# Reading an Interface: A Minibinder on a Phage Tail Assembly Chaperone

The target is a phage tail assembly chaperone from Pseudomonadota.

Target sequence: MFKIEDQPKLVEWPVSVNVPQDGGKIKKNTFTAEFELITQEELDAIYKDGGTDVDLLRQVLFNCTGVCDAEGKPIDFNDDLRDKLINIPYVRSALVAAYVECSHGKAAARKN

Starting binder sequence: SSEKLDELFEWFAEDMSNYSIQLGSQAEEEGLTPEEVEERMEAFMDFMMRQFGIRLENILEEDQ

Backbone model:
Amino acid sequence: MFKIEDQPKLVEWPVSVNVPQDGGKIKKNTFTAEFELITQEELDAIYKDGGTDVDLLRQVLFNCTGVCDAEGKPIDFNDDLRDKLINIPYVRSALVAAYVECSHGKAAARKN
Amino acid sequence: SSEKLDELFEWFAEDMSNYSIQLGSQAEEEGLTPEEVEERMEAFMDFMMRQFGIRLENILEEDQ
């Protein structure tokens, strides 16, 4: 049975980031994001009002776990971390990709 | 303006390329079928094309 939810749905989803490396190499890193799933109408409205992927992620990205600073120390999620991640192009692209997969119910890149 | 159009096309090209690389890597690591890969690419493409159209309309409205 499918039930329409009265409240915003929050879903944890893996994010796969391709981090640029010296010599044109790519290093894959993962972390977990918590997203609010919004309607197509709400999604379109963000961009119709002149918004971009940054504005989308500011609205729907509620948490991140598995993110560390340069010394390897875990960073607790807050508004500054969200803005920092969103402002890094390859991280922002990975977050948008994860959101699209999450919102369409696609099986995430999960393996044991 | 042409600068905003250039930025829009660069965004589209960069994000499509980044997802294609990510999906290819995931397909190999997880053993995704060609059908599963196509479904994920189609979903991402639909998102990108829809937002491209909305952003393009905004740019054209600014040019009057």

Every structure here, and every effect on binding, is computed by a model that predicts structures and judges their interfaces; none of it is measured.

## 1. A43L and I54V

Is the mutant carrying A43L and I54V a stronger binder? Yes, it is predicted to be stronger, and it becomes the working design. Both positions sit on the binder's second helix. A43 touches only the target's H104, whereas L43 reaches V100, H104 and K106. I54 lies against D44, Y47 and K48 of the target, and the smaller V54 keeps Y47 and K48 but lets go of D44. The likely gain is at position 43, where a larger nonpolar side chain covers more of the target, though the two changes arrive together and neither can be credited alone.

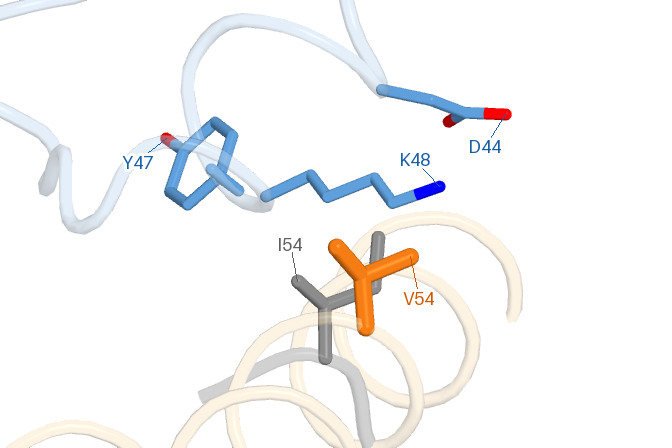
I54V in close-up, with the old side chain in gray, the new one in orange, and target residues D44, Y47 and K48 in blue. Each close-up shows one of several predicted models, with close polar atoms joined by dashes; the text counts only contacts that most of the models share.

## 2. L43H, F44W and R50H

Could you kindly advise me whether L43H, F44W and R50H together weaken or strengthen the grip of this binder on the target? They weaken it, and by a large margin in the prediction; the working design stays as it is. All three are on helix 2. In the working design L43 covers V100, H104 and K106, F44 rests on A97 and V100, and R50 lies along Q40 and D44 with a salt bridge to D44. The model cannot place the mutant with any confidence, so there are no new contacts to read. One plausible factor is that histidine is more polar than leucine and suits the contact with V100 less well, but three changes at once hide which matters most.

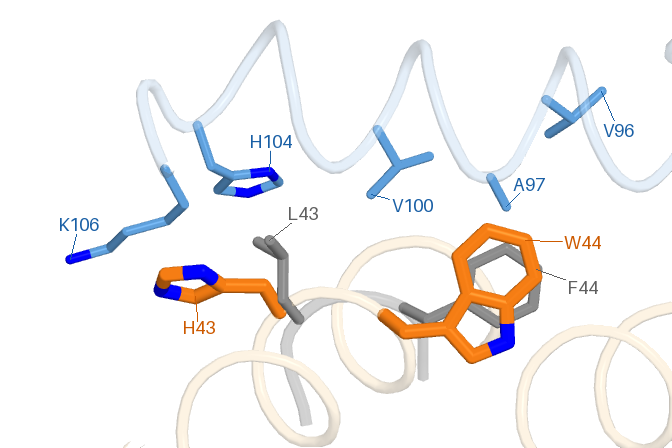
L43H and F44W in close-up, with target residues V96, A97, V100, H104 and K106.

## 3. L43A, F44I and N58F

Would you expect L43A, F44I and N58F to loosen this binder's hold on the target? Yes, it loosens greatly, as modelled, and the working design is kept. Here L43 and F44 both shrink, while N58, near the end of helix 2 and only grazing the target's K48 and G50, becomes a large aromatic. Again the model finds no placement it trusts. Less nonpolar cover over V100 and A97 would fit the result. Yet the starting design also has alanine at 43 and still gives a readable interface, so A43 alone is probably not the whole story.

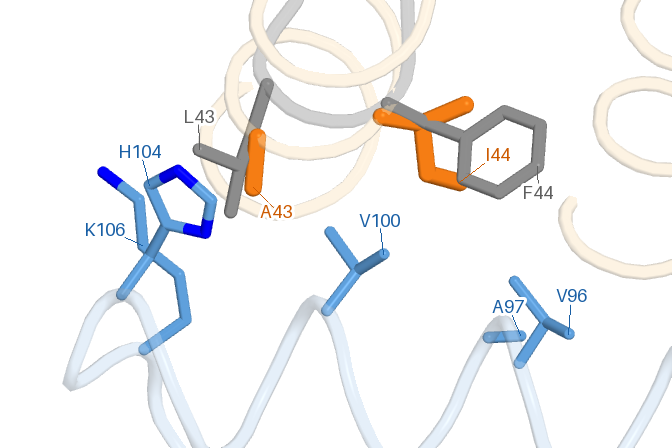
L43A and F44I in close-up, with target residues V96, A97, V100, H104 and K106.

## 4. Q22E, E36P and E39K

Is the mutant with Q22E, E36P and E39K a stronger binder? No, it is predicted to be a far weaker one, and the working design does not move. On helix 1, Q22 lies only lightly near N18, S93, A94 and A97 of the target. On helix 2, E36 has no steady contact, while E39 forms a salt bridge with K106. The mutant's position is too uncertain for its contacts to be described. Proline is a poor fit inside a helix, so E36P may do its damage to the binder's own shape without touching the target at all. E39K also puts a positive charge where a negative one met a lysine, and the two effects cannot be separated here.

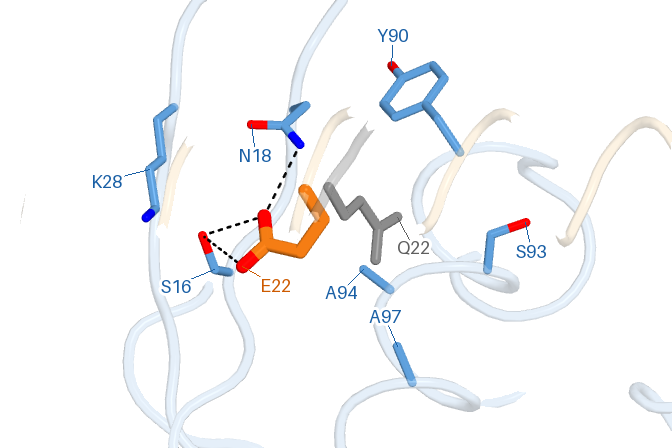
Q22E in close-up, with target residues S16, N18, K28, Y90, S93, A94 and A97.

## 5. Y19V and Q51W

Could you kindly advise me whether Y19V and Q51W weaken or strengthen the binder's grip? They weaken it severely, according to the prediction, so both are left behind. Y19, on helix 1, rests on the target's A97 and hydrogen-bonds to E101. Q51, on helix 2, hydrogen-bonds to D44 and lies against Y47. With both replaced, no dependable arrangement emerges. Valine lacks tyrosine's aromatic ring, which may leave A97 less well covered, but the bulky tryptophan at 51 is an equally open suspect.

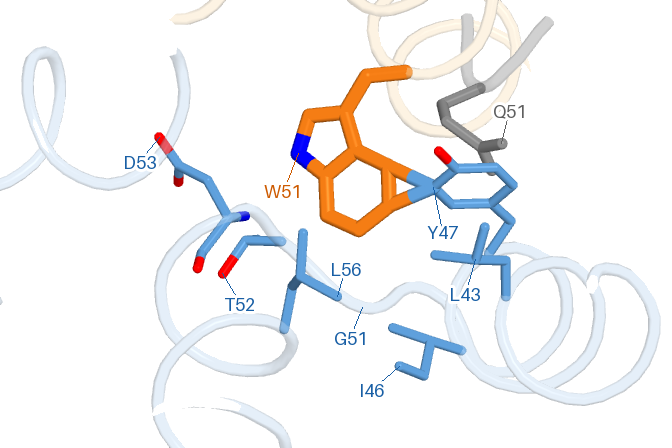
Q51W in close-up, with target residues L43, I46, Y47, G51, T52, D53 and L56.

## 6. D15S, R40K and R50H

Would you expect D15S, R40K and R50H to loosen this binder's hold on the target? Yes, the modelled hold loosens, plainly though not drastically, and the working design stands. This time the contacts can be read. D15 on helix 1 sits close to the target's D53, a meeting of like charges; S15 removes that, but has only slight contact with D53. K40 gains a salt bridge with E101 and a hydrogen bond to the backbone of A107. H50 keeps a hydrogen bond to D44 but loses R50's salt bridge there and its contact with Q40. That lost charge pairing is a reasonable explanation, though D15S may contribute too.

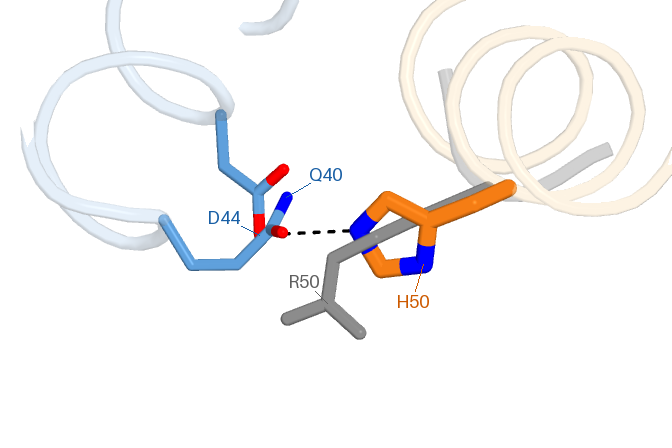
R50H in close-up, with target residues Q40 and D44.

## 7. S25G, Q26R and R40K

Is the mutant with S25G, Q26R and R40K a stronger binder? Yes, it is predicted to be stronger, and all three changes enter the working design. Q26, on helix 1, merely brushes the target's E101; R26 forms a salt bridge with E101 and also rests on S16. G25 gives up a faint contact with N18 of the target, and K40 stays only loosely near E101, much as R40 does. Elsewhere Q22 picks up a hydrogen bond to the backbone of S16, while E39 loses its contact with K106. The clearest candidate for the gain is R26, a positive charge set against a negative one, but the trio is only tested together.

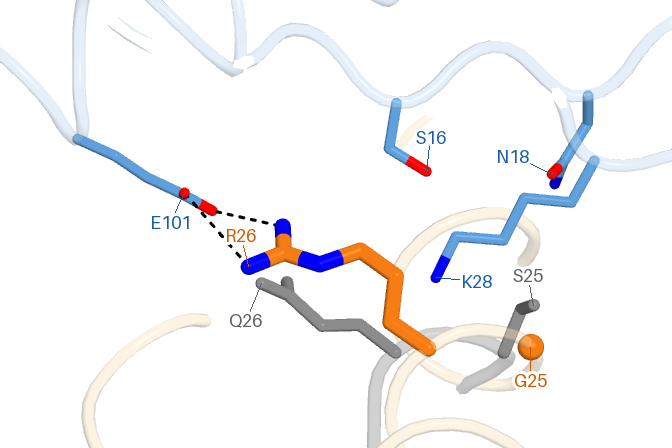
Q26R and S25G in close-up, with target residues S16, N18, K28 and E101.

## 8. S2E, D15S and Q22N

Could you kindly advise me whether S2E, D15S and Q22N weaken or strengthen the grip? They weaken it, in the model's judgement, and the working design is unchanged. Position 2 has no steady contact with the target before or after. N22 keeps the hydrogen bond that Q22 makes to the backbone of S16. S15 again eases the like-charge approach to D53 and again has little contact with it. Nothing in these contacts explains the loss. It is worth noticing, though, that removing an apparently unfavorable charge does not guarantee a better binder.

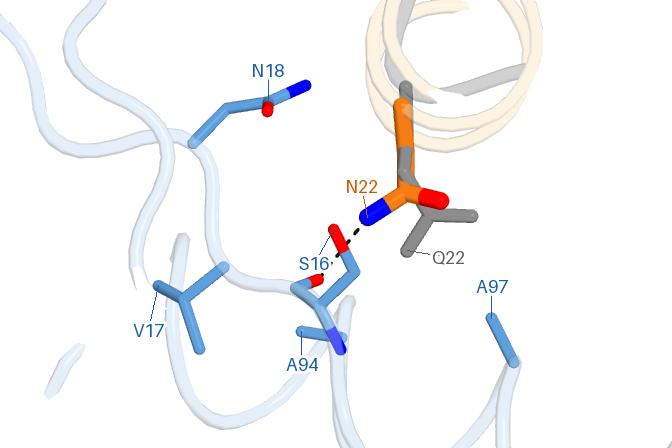
Q22N in close-up, with target residues S16, V17, N18, A94 and A97.

## 9. D15H, R26N and Q51N

Would you expect D15H, R26N and Q51N to loosen this binder's hold? Yes, the prediction has it loosening a great deal, and none of the three is kept. Curiously, H15 looks busy: it hydrogen-bonds to the target's D53 and lies against S93 and V96. N51 trades Q51's hydrogen bond to D44 for one to Y47. N26, however, loses the contact with S16 and the salt bridge to E101, leaving a hydrogen bond to K28. Asparagine carries no charge to pair with E101, which may be part of the cost. Q22 also loses its hydrogen bond to S16, and L43 its contact with V100, so the harm spreads beyond the changed positions.

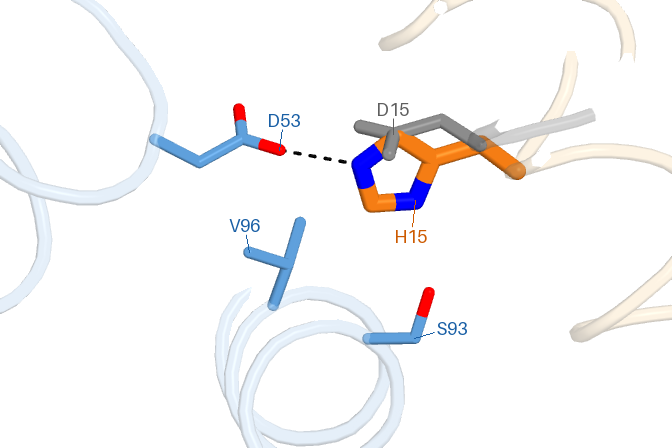
D15H in close-up, with target residues D53, S93 and V96.

## 10. N18L and F44Y

Is the mutant with N18L and F44Y a stronger binder? No, it is predicted to be weaker, and the working design remains. The binder's N18, on helix 1, touches S93 of the target and hydrogen-bonds to it; L18 gives up that bond but lies against both P89 and S93. Y44 keeps A97 and V100 and adds V96. Both positions seem to gain surface, so where is the loss? Y19 loses its hydrogen bond to E101 and E29 its salt bridge with K28, although K40 gains a salt bridge with E101. One possible reason is that Y44 brings a polar hydroxyl to a largely nonpolar patch.

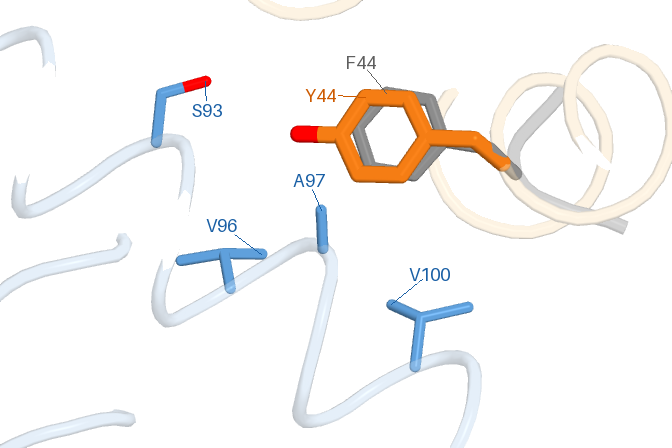
F44Y in close-up, with target residues S93, V96, A97 and V100.

## 11. Y19F and F44Y

Could you kindly advise me whether Y19F and F44Y weaken or strengthen the binder's grip? They weaken it, and the predicted drop is large; the working design carries on without them. F19 still rests on A97 but can no longer hydrogen-bond to E101. Y44 once more touches V96, A97 and V100, and K40 once more gains its salt bridge with E101. The contacts do not account for so large a fall. The polar hydroxyl at 44 remains a suspect, and the lost bond at 19 may add to it, but this mutant cannot tell them apart.

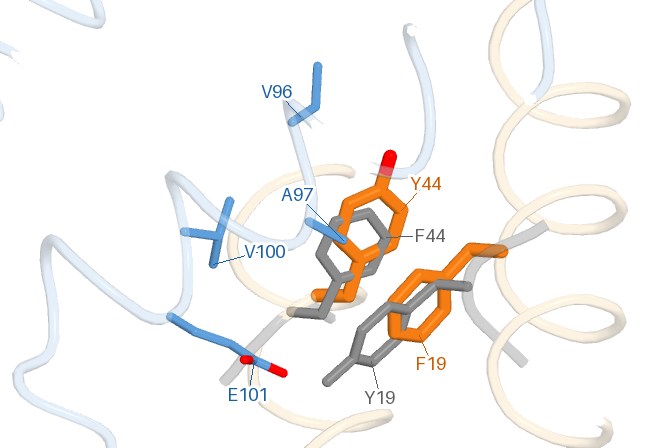
F44Y and Y19F in close-up, with target residues V96, A97, V100 and E101.

## 12. E29Y, L43H and Q51R

Would you expect E29Y, L43H and Q51R to loosen this binder's hold on the target? Yes, it loosens greatly in the prediction, and the working design is retained. E29, on helix 1, has a salt bridge with the target's K28; L43 covers V100 and H104; Q51 bonds to D44 and lies against Y47. The mutant yields no trustworthy placement, so what replaces these contacts is unknown. Tyrosine cannot supply the negative charge that E29 offers K28, which may cost something, but L43H and Q51R are changed at the same moment.

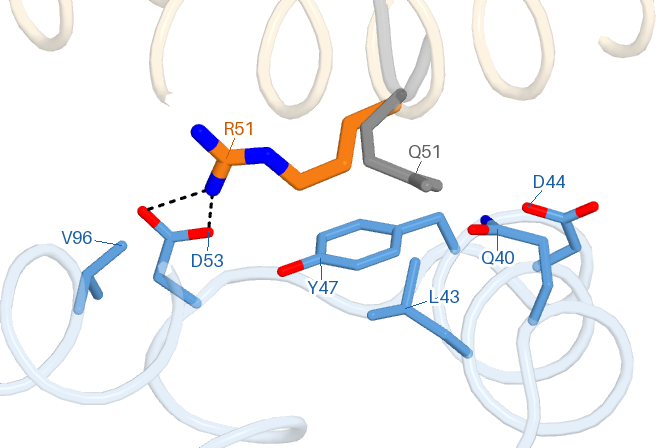
Q51R in close-up, with target residues Q40, L43, D44, Y47, D53 and V96.

## 13. Q22N, F44L and R55F

Is the mutant with Q22N, F44L and R55F a stronger binder? No, it is predicted to be much weaker, and the working design holds its place. Before the changes, Q22 hydrogen-bonds to the backbone of S16, F44 rests on A97 and V100, and R55, toward the end of helix 2, lies against Y47. Afterwards the model cannot say with confidence where the binder sits. Leucine is nonpolar like phenylalanine but has no aromatic ring, so the patch at A97 and V100 may need that flat, broad group. R55F could matter as well.

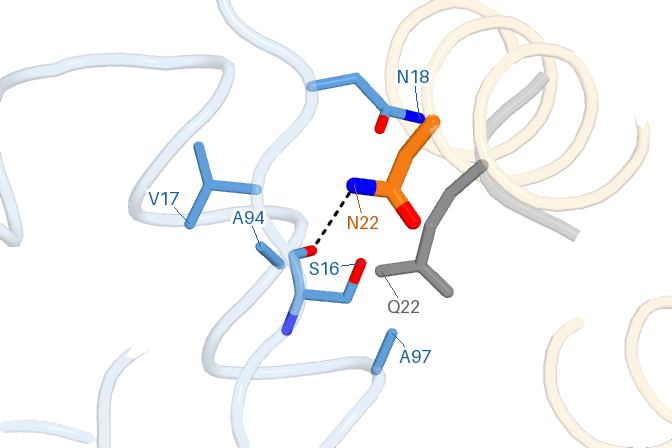
Q22N in close-up, with target residues S16, V17, N18, A94 and A97.

## 14. Q22N and Q51M

Could you kindly advise me whether Q22N and Q51M weaken or strengthen the grip? Neither: the predicted grip is essentially unchanged, and the working design is not replaced. N22 keeps the hydrogen bond to the backbone of S16. M51 loses Q51's hydrogen bond to D44 but lies against L43, D44 and Y47 of the target. W11, on helix 1, loses its contact with D53. Perhaps the nonpolar contact methionine gains roughly repays the polar one it gives up.

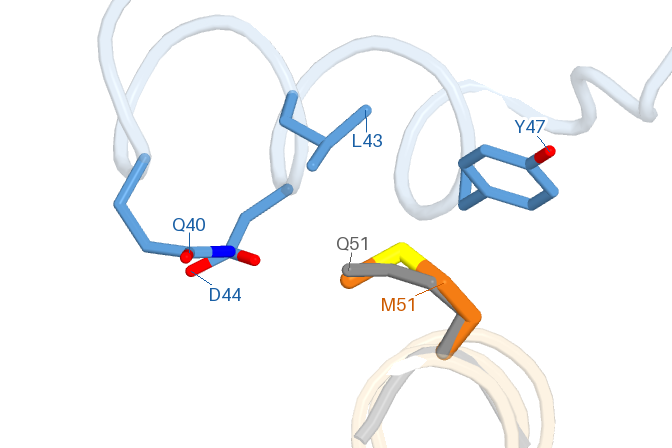
Q51M in close-up, with target residues Q40, L43, D44 and Y47.

## 15. N18L, Y19F and Q51M

Would you expect N18L, Y19F and Q51M to loosen this binder's hold? No, the model predicts that they tighten it, and all three join the working design. L18 lies against P89 and S93, F19 keeps A97 while losing the bond to E101, and M51 covers L43, D44 and Y47. Q22 shifts its hydrogen bonding from the backbone of S16 to the backbones of N18 and Y90 in the target. There are losses too: E29's salt bridge with K28 and F44's contact with V100. The added nonpolar contact probably outweighs the polar bonds given up, though the credit belongs to the set.

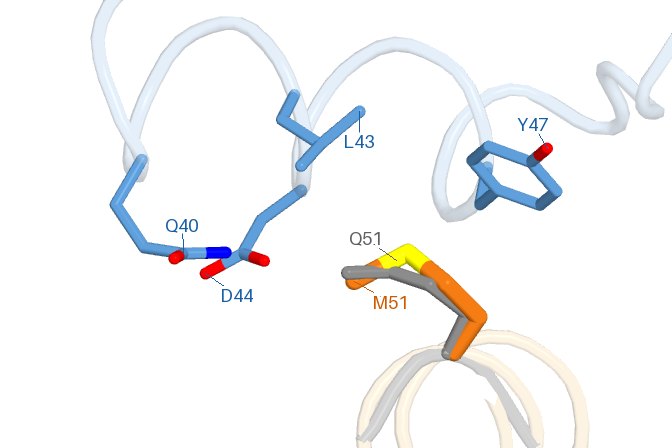
Q51M in close-up, with target residues Q40, L43, D44 and Y47.

## 16. L43R, F44Y and R50K

Is the mutant with L43R, F44Y and R50K a stronger binder? No, it is predicted to be far weaker, and the working design stays put. R43 still touches V100 and H104, but it also brings its positive charge close to the target's K106. Y44 reaches V96, A97 and V100, where F44 now touches only A97. K50 preserves the salt bridge with D44 but drops the contact with Q40. The like charges at R43 and K106 are a sensible part of the explanation, with the other two changes still in play.

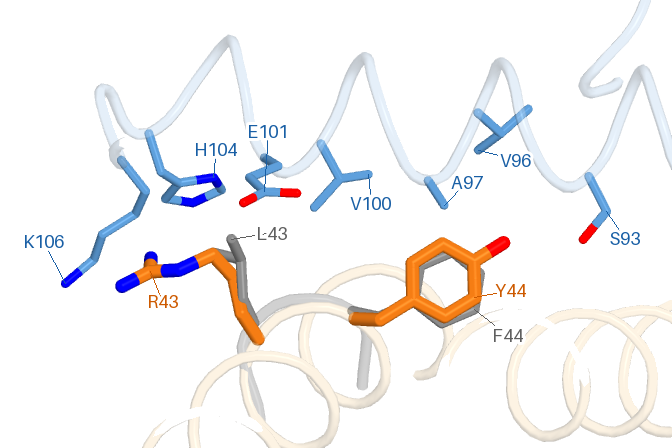
L43R and F44Y in close-up, with target residues S93, V96, A97, V100, E101, H104 and K106.

## 17. L18T, G25R and E29W

Could you kindly advise me whether L18T, G25R and E29W weaken or strengthen the binder's grip? They weaken it, as computed, and the working design is kept. T18 holds on to S93 but loses P89. R25 now rests on the target's N18, and W29 spans I26 and K28 where E29 touches K28 alone. Two positions therefore gain contact while the prediction worsens. Threonine is smaller and more polar than leucine, which may explain part of the loss, but more contact at 25 and 29 evidently does not make up for it.

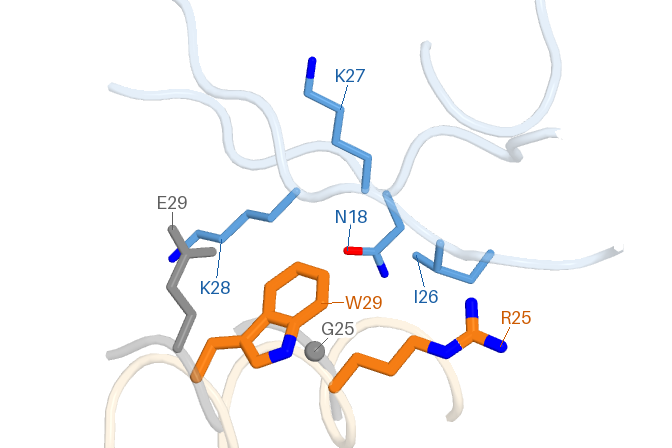
E29W and G25R in close-up, with target residues N18, I26, K27 and K28.

## 18. E28S, E30L and F44L

Would you expect E28S, E30L and F44L to loosen this binder's hold on the target? Yes, the predicted loosening is large, and the working design is left as it was. E28 has no steady contact with the target, E30 hydrogen-bonds to S16, and F44 rests on A97. No reliable placement of the mutant comes out. Leucine at 30 cannot make a side-chain hydrogen bond to S16, which may contribute, while F44L again removes the aromatic ring.

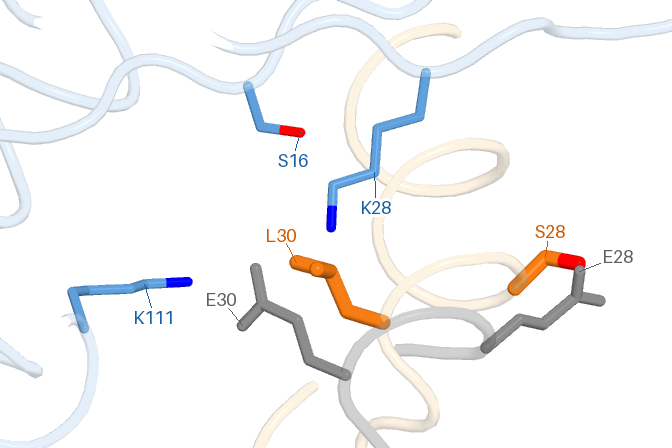
E30L and E28S in close-up, with target residues S16, K28 and K111.

The best design overall is the one that takes in N18L, Y19F and Q51M on top of the earlier accepted changes. It is predicted to bind far better than the starting design.

Final binder sequence: SSEKLDELFEWFAEDMSLFSIQLGGRAEEEGLTPEEVEEKMELFMDFMMRMFGVRLENILEEDQ

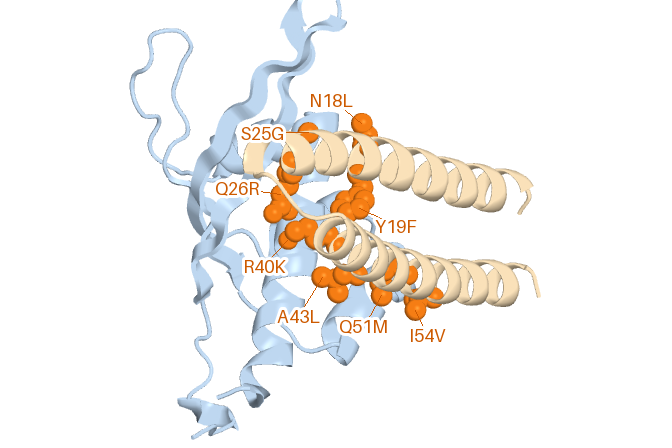
The whole final complex, with the target in pale blue, the binder in pale orange, and side chains that differ from the start shown as orange spheres.

## What this target wants from a binder

The predictions favor a nonpolar center on helix 2. Keep leucine at 43, against V100 and H104: alanine, histidine and arginine there all appear in weaker mutants. Keep phenylalanine at 44, against A97: tryptophan, isoleucine, leucine and tyrosine all appear in weaker ones, always with companions. Methionine at 51 is favored alongside L18 and F19, and is neutral beside N22.

On helix 1, leucine at 18 suits P89 and S93, and phenylalanine at 19 suits A97, but both also occur in weaker mutants that carry Y44, so their value may depend on F44.

Around this center, charges should be matched. Arginine at 26 faces E101, and arginine at 50 faces D44; replacements at either position come with weaker predictions. Avoid a positive charge at 43, near K106, and be wary of proline within helix 2. Leave D15 alone despite its closeness to D53, since serine and histidine there never accompany a gain.

Above all, do not simply count contacts. Several mutants gain them and are still predicted to bind less well.